# A nanobody against a secreted Streptomyces protein

## The starting interface

The starting design was a 115-residue nanobody (VHH) that lay across a group of strands and a neighbouring loop on a secreted protein from Streptomyces. All structures and binding effects described here were computed rather than measured, and they may be mistaken.

Target sequence: MSLQTRKKNVLRSLGVLAAASALTLGLSGTAQAVPGWWIGWTSDAECGSARGLYGYWKDGTAQGKPFYDTEWDFDVHSYCANTSVSLYTKYKKWTGSKWVDYTRSYHRISAAGSGNNVADVRLYVCKVGVASSCGLIRPE

Starting nanobody: QVQLVESGGALVQPGGSLRLSCAASGFPVSIAFSRWYRQAPGKEREWVAGMFARTRKTSYEDSVKGRFTISRDDARNTVYLQMNSLKPEDTAVYYCNVLRWLEYWGQGTQVTVSS

In silico complex, binder last:
Amino acid sequence: MSLQTRKKNVLRSLGVLAAASALTLGLSGTAQAVPGWWIGWTSDAECGSARGLYGYWKDGTAQGKPFYDTEWDFDVHSYCANTSVSLYTKYKKWTGSKWVDYTRSYHRISAAGSGNNVADVRLYVCKVGVASSCGLIRPE
Amino acid sequence: QVQLVESGGALVQPGGSLRLSCAASGFPVSIAFSRWYRQAPGKEREWVAGMFARTRKTSYEDSVKGRFTISRDDARNTVYLQMNSLKPEDTAVYYCNVLRWLEYWGQGTQVTVSS
């Protein structure tokens, strides 16, 4: 695990983390990616945040692409008046016979939940109804 | 104050079975991702098995798949590792690990499989 290398650098409370190349590691080998803490902020770095656990286990491979079972549990906060903040995802899903692409729009999800047979998952924290406000949730 | 206490490690013959227990106090295991690791003499600690908190979906390192089963009893606040068909290569100190707001480790329990 752990490829870390994200910098959660010195300004974690300001919500900027450098993404590591860790997203592709962990599938060749012995260990599957294990759960860890993930964090993100709305694009303004002010009105919304999410921090919590995200875990994924490889469940299989279809047409050369691995797919995963997932589970997450986040604390999601709104800091600005009259502003609702929620989690969103983009992903692909293996149906048992084909890949279906859910990466073209943000799909709202609960703060705690699970998925199966998914790939290329990205998690976001966004103001509800404001796609330009979405910020990527990354390993802490 | 969170504590994890492993027990059940023993000397056993090849082909035998053991059940390890990890009793948690100070925090409910039902909200944590649970994992088992092991470390053999002279080797790095390696992940063995894991379980998601809510869905309880499990994953295993390849060499133990089909022989080991992770499980959890929420009423007793305890995580288990059932180990069947034990081999000398399974000899190691086994550590329980849980992850929620912090990562917590137990002290380890020794499993020895004598050939």

Residues are numbered sequentially along each chain, without an antibody numbering scheme.

In the binder's CDR2, F52 lay over target G55, Y56, W57 and D69 to E71, while A53, R54 and T55 hydrogen-bonded to target E71 through their backbones. Binder R54 also reached target A112 and G113, and binder K57 formed a salt bridge with target D69. Binder S59 and framework residue W47 both rested on target W57.

In CDR1, F33 packed against target Y54, G55 and E71, and R35 against target V34. In CDR3, L99 touched target L53, while R100 made a backbone hydrogen bond to target W37 and a salt bridge with target D73.

Each mutant was made from the running best and compared with it. Mutations always refer to the binder, and because they came in pairs, an outcome belongs to the pair.

## Positions 35, 56 and 102

The first mutant, R56G with L102G, was predicted to impair binding severely. Binder R56 in CDR2 had only grazed target E71, and L102 in CDR3 had only grazed target W37, yet the mutant had no reliable pose. Such light contacts do not explain the loss. Glycine frees the backbone, so both loops may have become less well ordered. The starting design was retained.

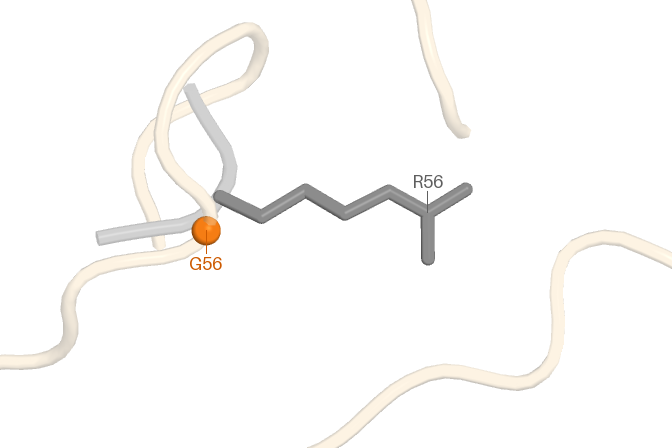
The R56G site, with the old side chain in gray and the new in orange; target residues, blue in the close-ups, are too distant to appear here. These views use one predicted model apiece and draw its polar contacts as dashes; some don't hold up in repeat predictions, and the text doesn't count them.

R35G with L102E was predicted to improve binding, and this mutant became the running best. Position 35 gave up its contact with target V34, and E102 remained as marginal to target W37 as the leucine had been. Framework W47, however, gained packing against target Q32 and V34. Removing a long, charged side chain may have let this target loop settle against the framework, although the glutamate could also have contributed.

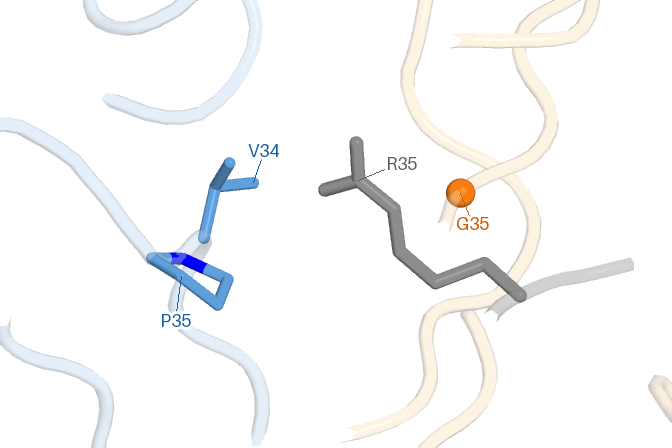
R35G beside target V34 and P35.

Combining G35R with E102G was predicted to impair binding. The restored arginine again packed against target V34, G102 only brushed target W37, and binder R100 added packing against target L53 and D73. Extra contacts thus did not ensure a better design. The result fits a preference for glycine at 35, for glutamate at 102, or for both, and G35 and E102 stayed.

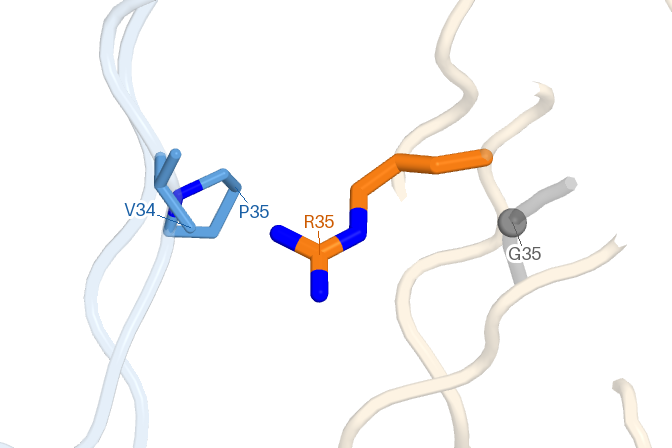
G35R with target V34 and P35.

## Positions 58 and 59 and the CDR3 pair 99 and 100

The mutant carrying S59G and R100Y was set aside, with binding predicted to be impaired. Glycine kept little of the serine's contact with target W57. Tyrosine, which is uncharged, could not replace the salt bridge to target D73 and made only glancing contact with target W37, L53 and D73. The missing charge pair is a plausible cause.

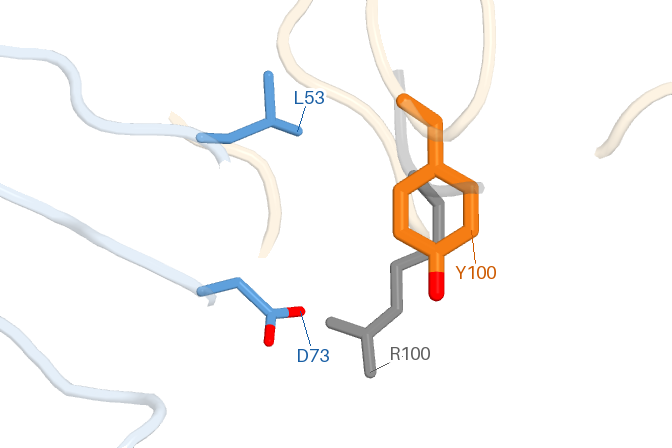
R100Y near target L53 and D73.

A large impairment of binding was predicted for T58G with L99V. Binder T58 had scarcely touched target W57, and glycine made no lasting contact. L99 had been seated against target P35, W37 and L53, but the binder shifted and V99 met target L3 instead. Binder F33 gained contact with target G55, and binder K57 a salt bridge with target D59. Meanwhile, binder W47 left target V34 and binder R54 lost its hydrogen bond to the backbone of target W72. Either a looser CDR2 or the shorter side chain at 99 could have prompted the move, and the pair was dropped.

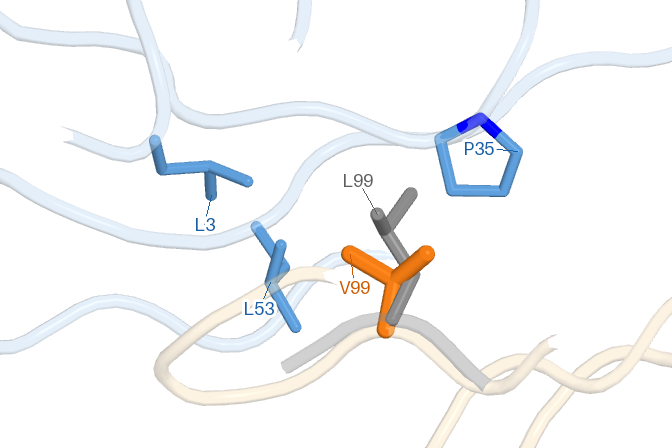
L99V with target L3, P35 and L53, the old binder superimposed on the new pose.

S59H with L99Y was also predicted to impair binding greatly and was discarded. Rings replaced both the small serine on target W57 and the leucine on target P35, W37 and L53. No dependable pose emerged, so the structure could not show whether either ring was a poor fit.

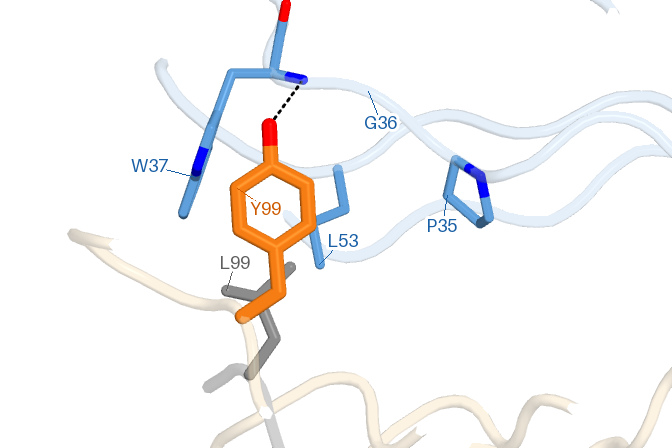
L99Y with target P35, G36, W37 and L53.

For S59W with R100E, the prediction was again severely impaired binding, and the running best stood. This mutant could not be placed with confidence. Glutamate put a negative charge where arginine had paired with target D73, which would be expected to turn attraction into repulsion. Tryptophan may also have been too bulky for the serine's place against target W57.

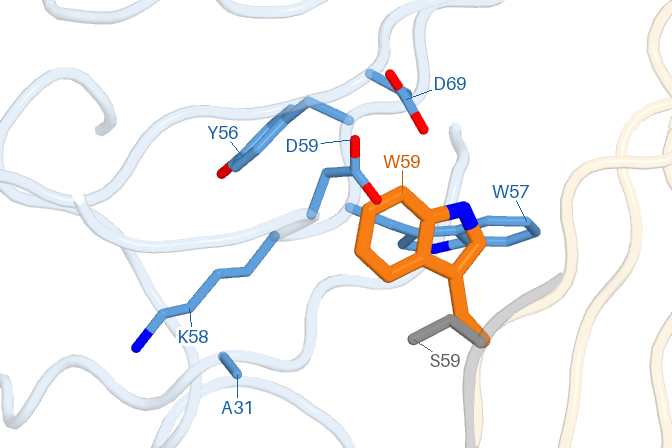
S59W laid onto the earlier design's pose, near target Y56, W57, K58, D59 and D69.

S59I with L99V was predicted to improve binding, and both mutations were carried forward. The binder shifted, and I59 packed against target Q32 and V34, whereas the serine had faced target W57. V99 held target W37 and L53 but gave up P35. Binder T55 and K57 now lay against target W57, and binder R100 packed against target D73. In exchange, binder F33 left target E71, W47 left target Q32, and F52 left target Y56.

L99V had also accompanied T58G, with the opposite result, so its partner evidently mattered. A reasonable inference is that the branched, nonpolar isoleucine suited target V34 and supported the new pose.

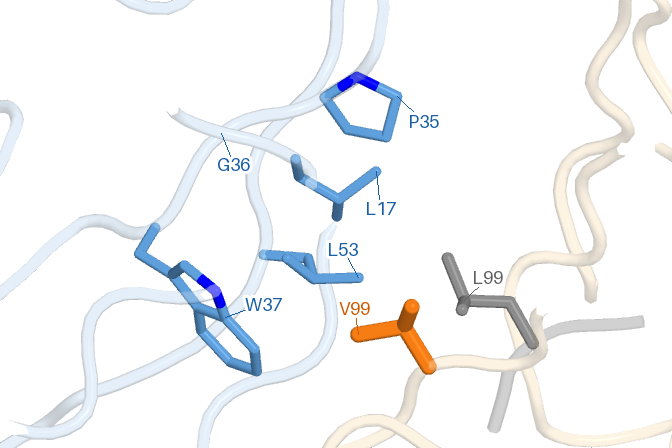
L99V among target L17, P35, G36, W37 and L53.

## The aromatic positions 33 and 52 and their neighbours

F52M with E102D was predicted to impair binding sharply and was not kept. Binder F52 had covered target P35, G55, W57 and E71, while E102 barely reached target W37. The mutant had no credible pose. Because target G55 lacks a side chain, it leaves a surface on which a flat ring can lie, and flexible methionine may have covered it poorly. An effect of shortening the acid at 102 cannot be excluded.

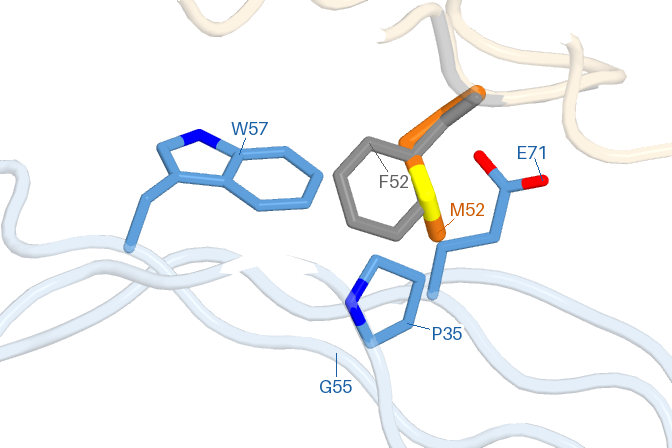
F52M laid onto the earlier design's pose, with target P35, G55, W57 and E71.

Pairing F33Y with R100T led to a large predicted impairment of binding. The pose moved, and Y33 kept the phenylalanine's contact with target P35 but lost V34. T100 merely skimmed target W37 and L53, with no salt bridge to D73, and binder W101 also lost its hydrogen bond to target D73. Threonine is short and neutral, so the loss of this acidic anchor is a likely contributor. Neither mutation was retained.

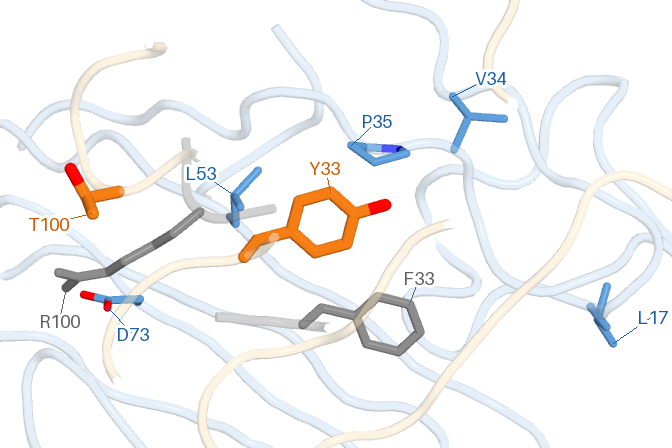
F33Y and R100T with target L17, V34, P35, L53 and D73.

F33H with R54K was likewise predicted to impair binding severely, leaving the running best unchanged. No trustworthy pose was found. Histidine offered a smaller, more polar ring to nonpolar target V34 and P35. Lysine kept the charge of binder R54 but lacked its flat guanidinium group, which may have mattered for packing against target E71, A112 and G113.

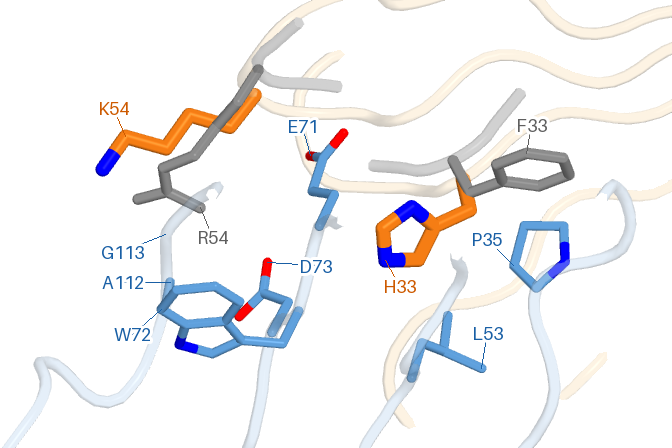
R54K and F33H with target P35, L53, E71, W72, D73, A112 and G113.

The mutant with F52G and V99A was rejected, its binding predicted to be greatly impaired. It stripped the ring from the surface around target G55 and trimmed the side chain touching target W37 and L53. The lack of any well-defined pose was consistent with too little packing surface remaining at these sites.

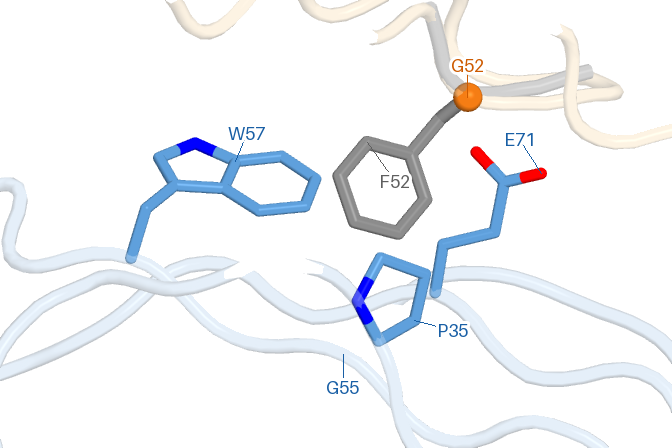
F52G laid onto the earlier design's pose, with target P35, G55, W57 and E71.

F52W with V99K was predicted to improve binding and became the running best. Tryptophan kept the phenylalanine's contacts with target P35, G55, W57 and E71 and extended them to target L53 and Y54. K99 still packed against target W37 and L53 and added a hydrogen bond to the backbone of target P35. Lysine can do both because its hydrocarbon stem ends in a hydrogen-bond donor.

Elsewhere, binder T55 gained packing against target E71, R100 a backbone hydrogen bond to target W37, and E103 packing against that same tryptophan. Both mutations plausibly helped, but their shares could not be separated.

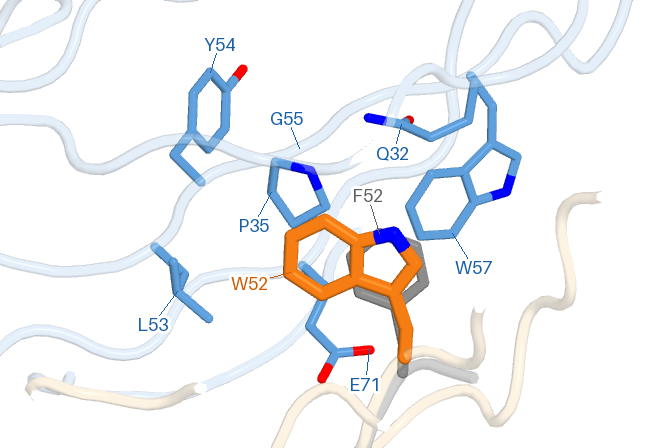
F52W with target Q32, P35, L53, Y54, G55, W57 and E71.

## The flanks of CDR2 and the contacts of CDR3

R54Y with I59M was predicted to leave binding essentially unchanged, so R54 and I59 stayed. Y54 preserved the backbone hydrogen bond to target E71 and the packing against target E71 and A112. It lost target G113 but packed against and hydrogen-bonded to target D73. M59 kept target Q32 and exchanged V34 for A33. A positive charge at binder position 54 therefore appeared dispensable, although opposing effects of the two mutations could have cancelled.

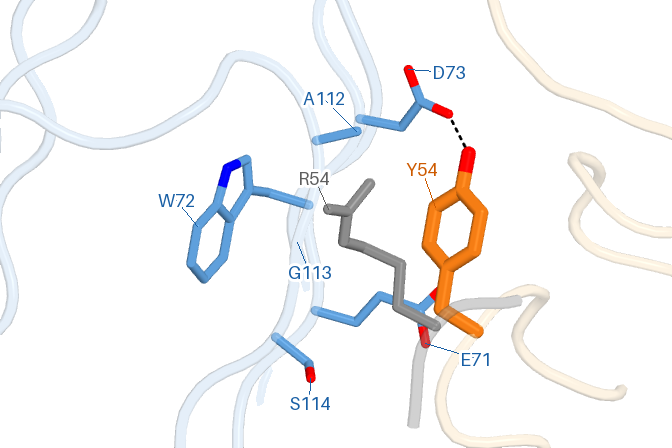
R54Y with target E71, W72, D73, A112, G113 and S114.

Impaired binding was predicted for I31R with K99Y, and the pair was not adopted. In CDR1, arginine remained as peripheral to target D73 as isoleucine had been. Y99 kept the hydrogen bond to the backbone of target P35 and packed against target P35, W37 and L53. Binder W105 picked up target M1, but binder W101 lost its hydrogen bond to target D73. The contacts at the mutated sites do not explain the decline, which may instead reflect the disturbance at W101.

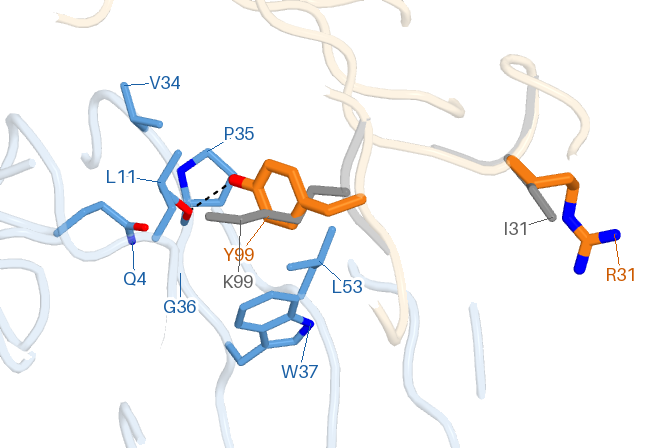
K99Y and I31R with target residues including V34, P35, G36, W37 and L53, the old binder superimposed on the new pose.

I59N with R100D was predicted to impair binding heavily. The binder shifted, and neither new residue held a stable contact. Polar asparagine gave up the isoleucine's packing against target Q32 and V34. Aspartate lost the arginine's salt bridge and packing with target D73, probably aided by repulsion between like charges, as well as its backbone hydrogen bond to target W37. Binder E103 also left target W37. The running best was retained.

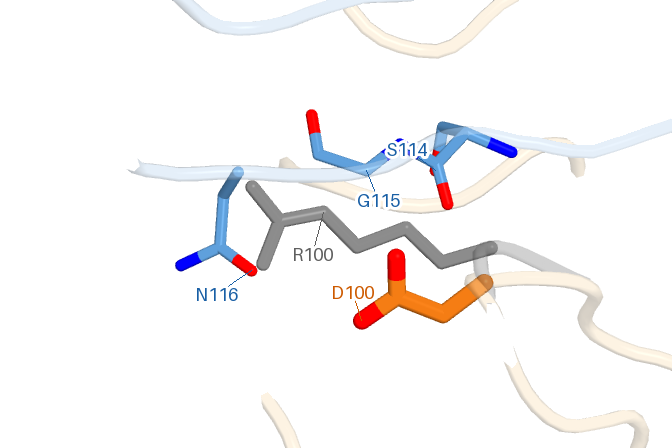
R100D with target S114, G115 and N116, the old binder superimposed on the new pose.

## What the target favors

The best design overall was the mutant that introduced F52W and V99K. Relative to the start it carried R35G, F52W, S59I, L99K and L102E. It was predicted to bind far better than the starting design, with a confidently modelled interface.

Final nanobody: QVQLVESGGALVQPGGSLRLSCAASGFPVSIAFSGWYRQAPGKEREWVAGMWARTRKTIYEDSVKGRFTISRDDARNTVYLQMNSLKPEDTAVYYCNVKRWEEYWGQGTQVTVSS

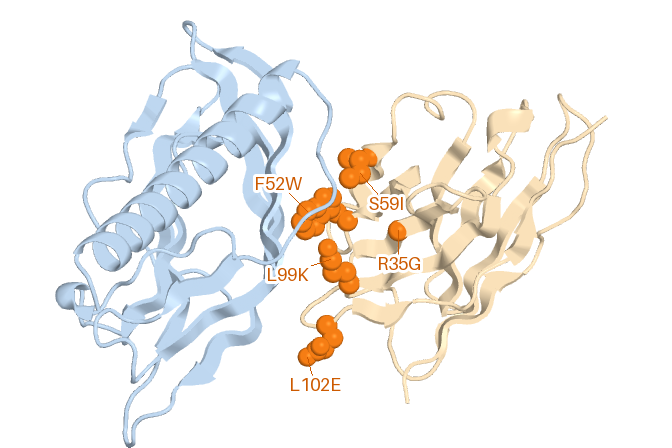
The whole final complex, with the target in pale blue, the binder in pale orange and the side chains that differ from the start as orange spheres.

The predictions favored a large aromatic side chain at binder position 52, with tryptophan spanning target P35, L53 to G55, W57 and E71. Beside it, the backbone of binder residues 53 to 55 and the side chain of T55 hydrogen-bonded to target E71. Position 54 accommodated arginine or, alongside M59, tyrosine.

In CDR3, the predictions favored arginine at 100 to pair with target D73, since every mutant that replaced it fared worse. Binder W101, never mutated, hydrogen-bonded to target R51 and D73 and packed against target F74 and D75. Position 99 suited a side chain able to pack against target W37 and L53, and lysine did so while also bonding to the backbone of target P35.

The target loop from Q32 to P35 was best met by nonpolar binder residues: F33, W47 and isoleucine or methionine at 59. Glycine at 35 and glutamate at 102 were favored as a pair.

The predictions argued against acidic or neutral replacements at binder position 100, loss of the ring at 52, and tyrosine or histidine at 33. Mutants with tyrosine or alanine at 99, with glycine, asparagine or a ring at 59, or with glycine at 56, 58 or 102 also fared worse. Each of these was tested alongside a second mutation, so the patterns that recurred are the firmest guide.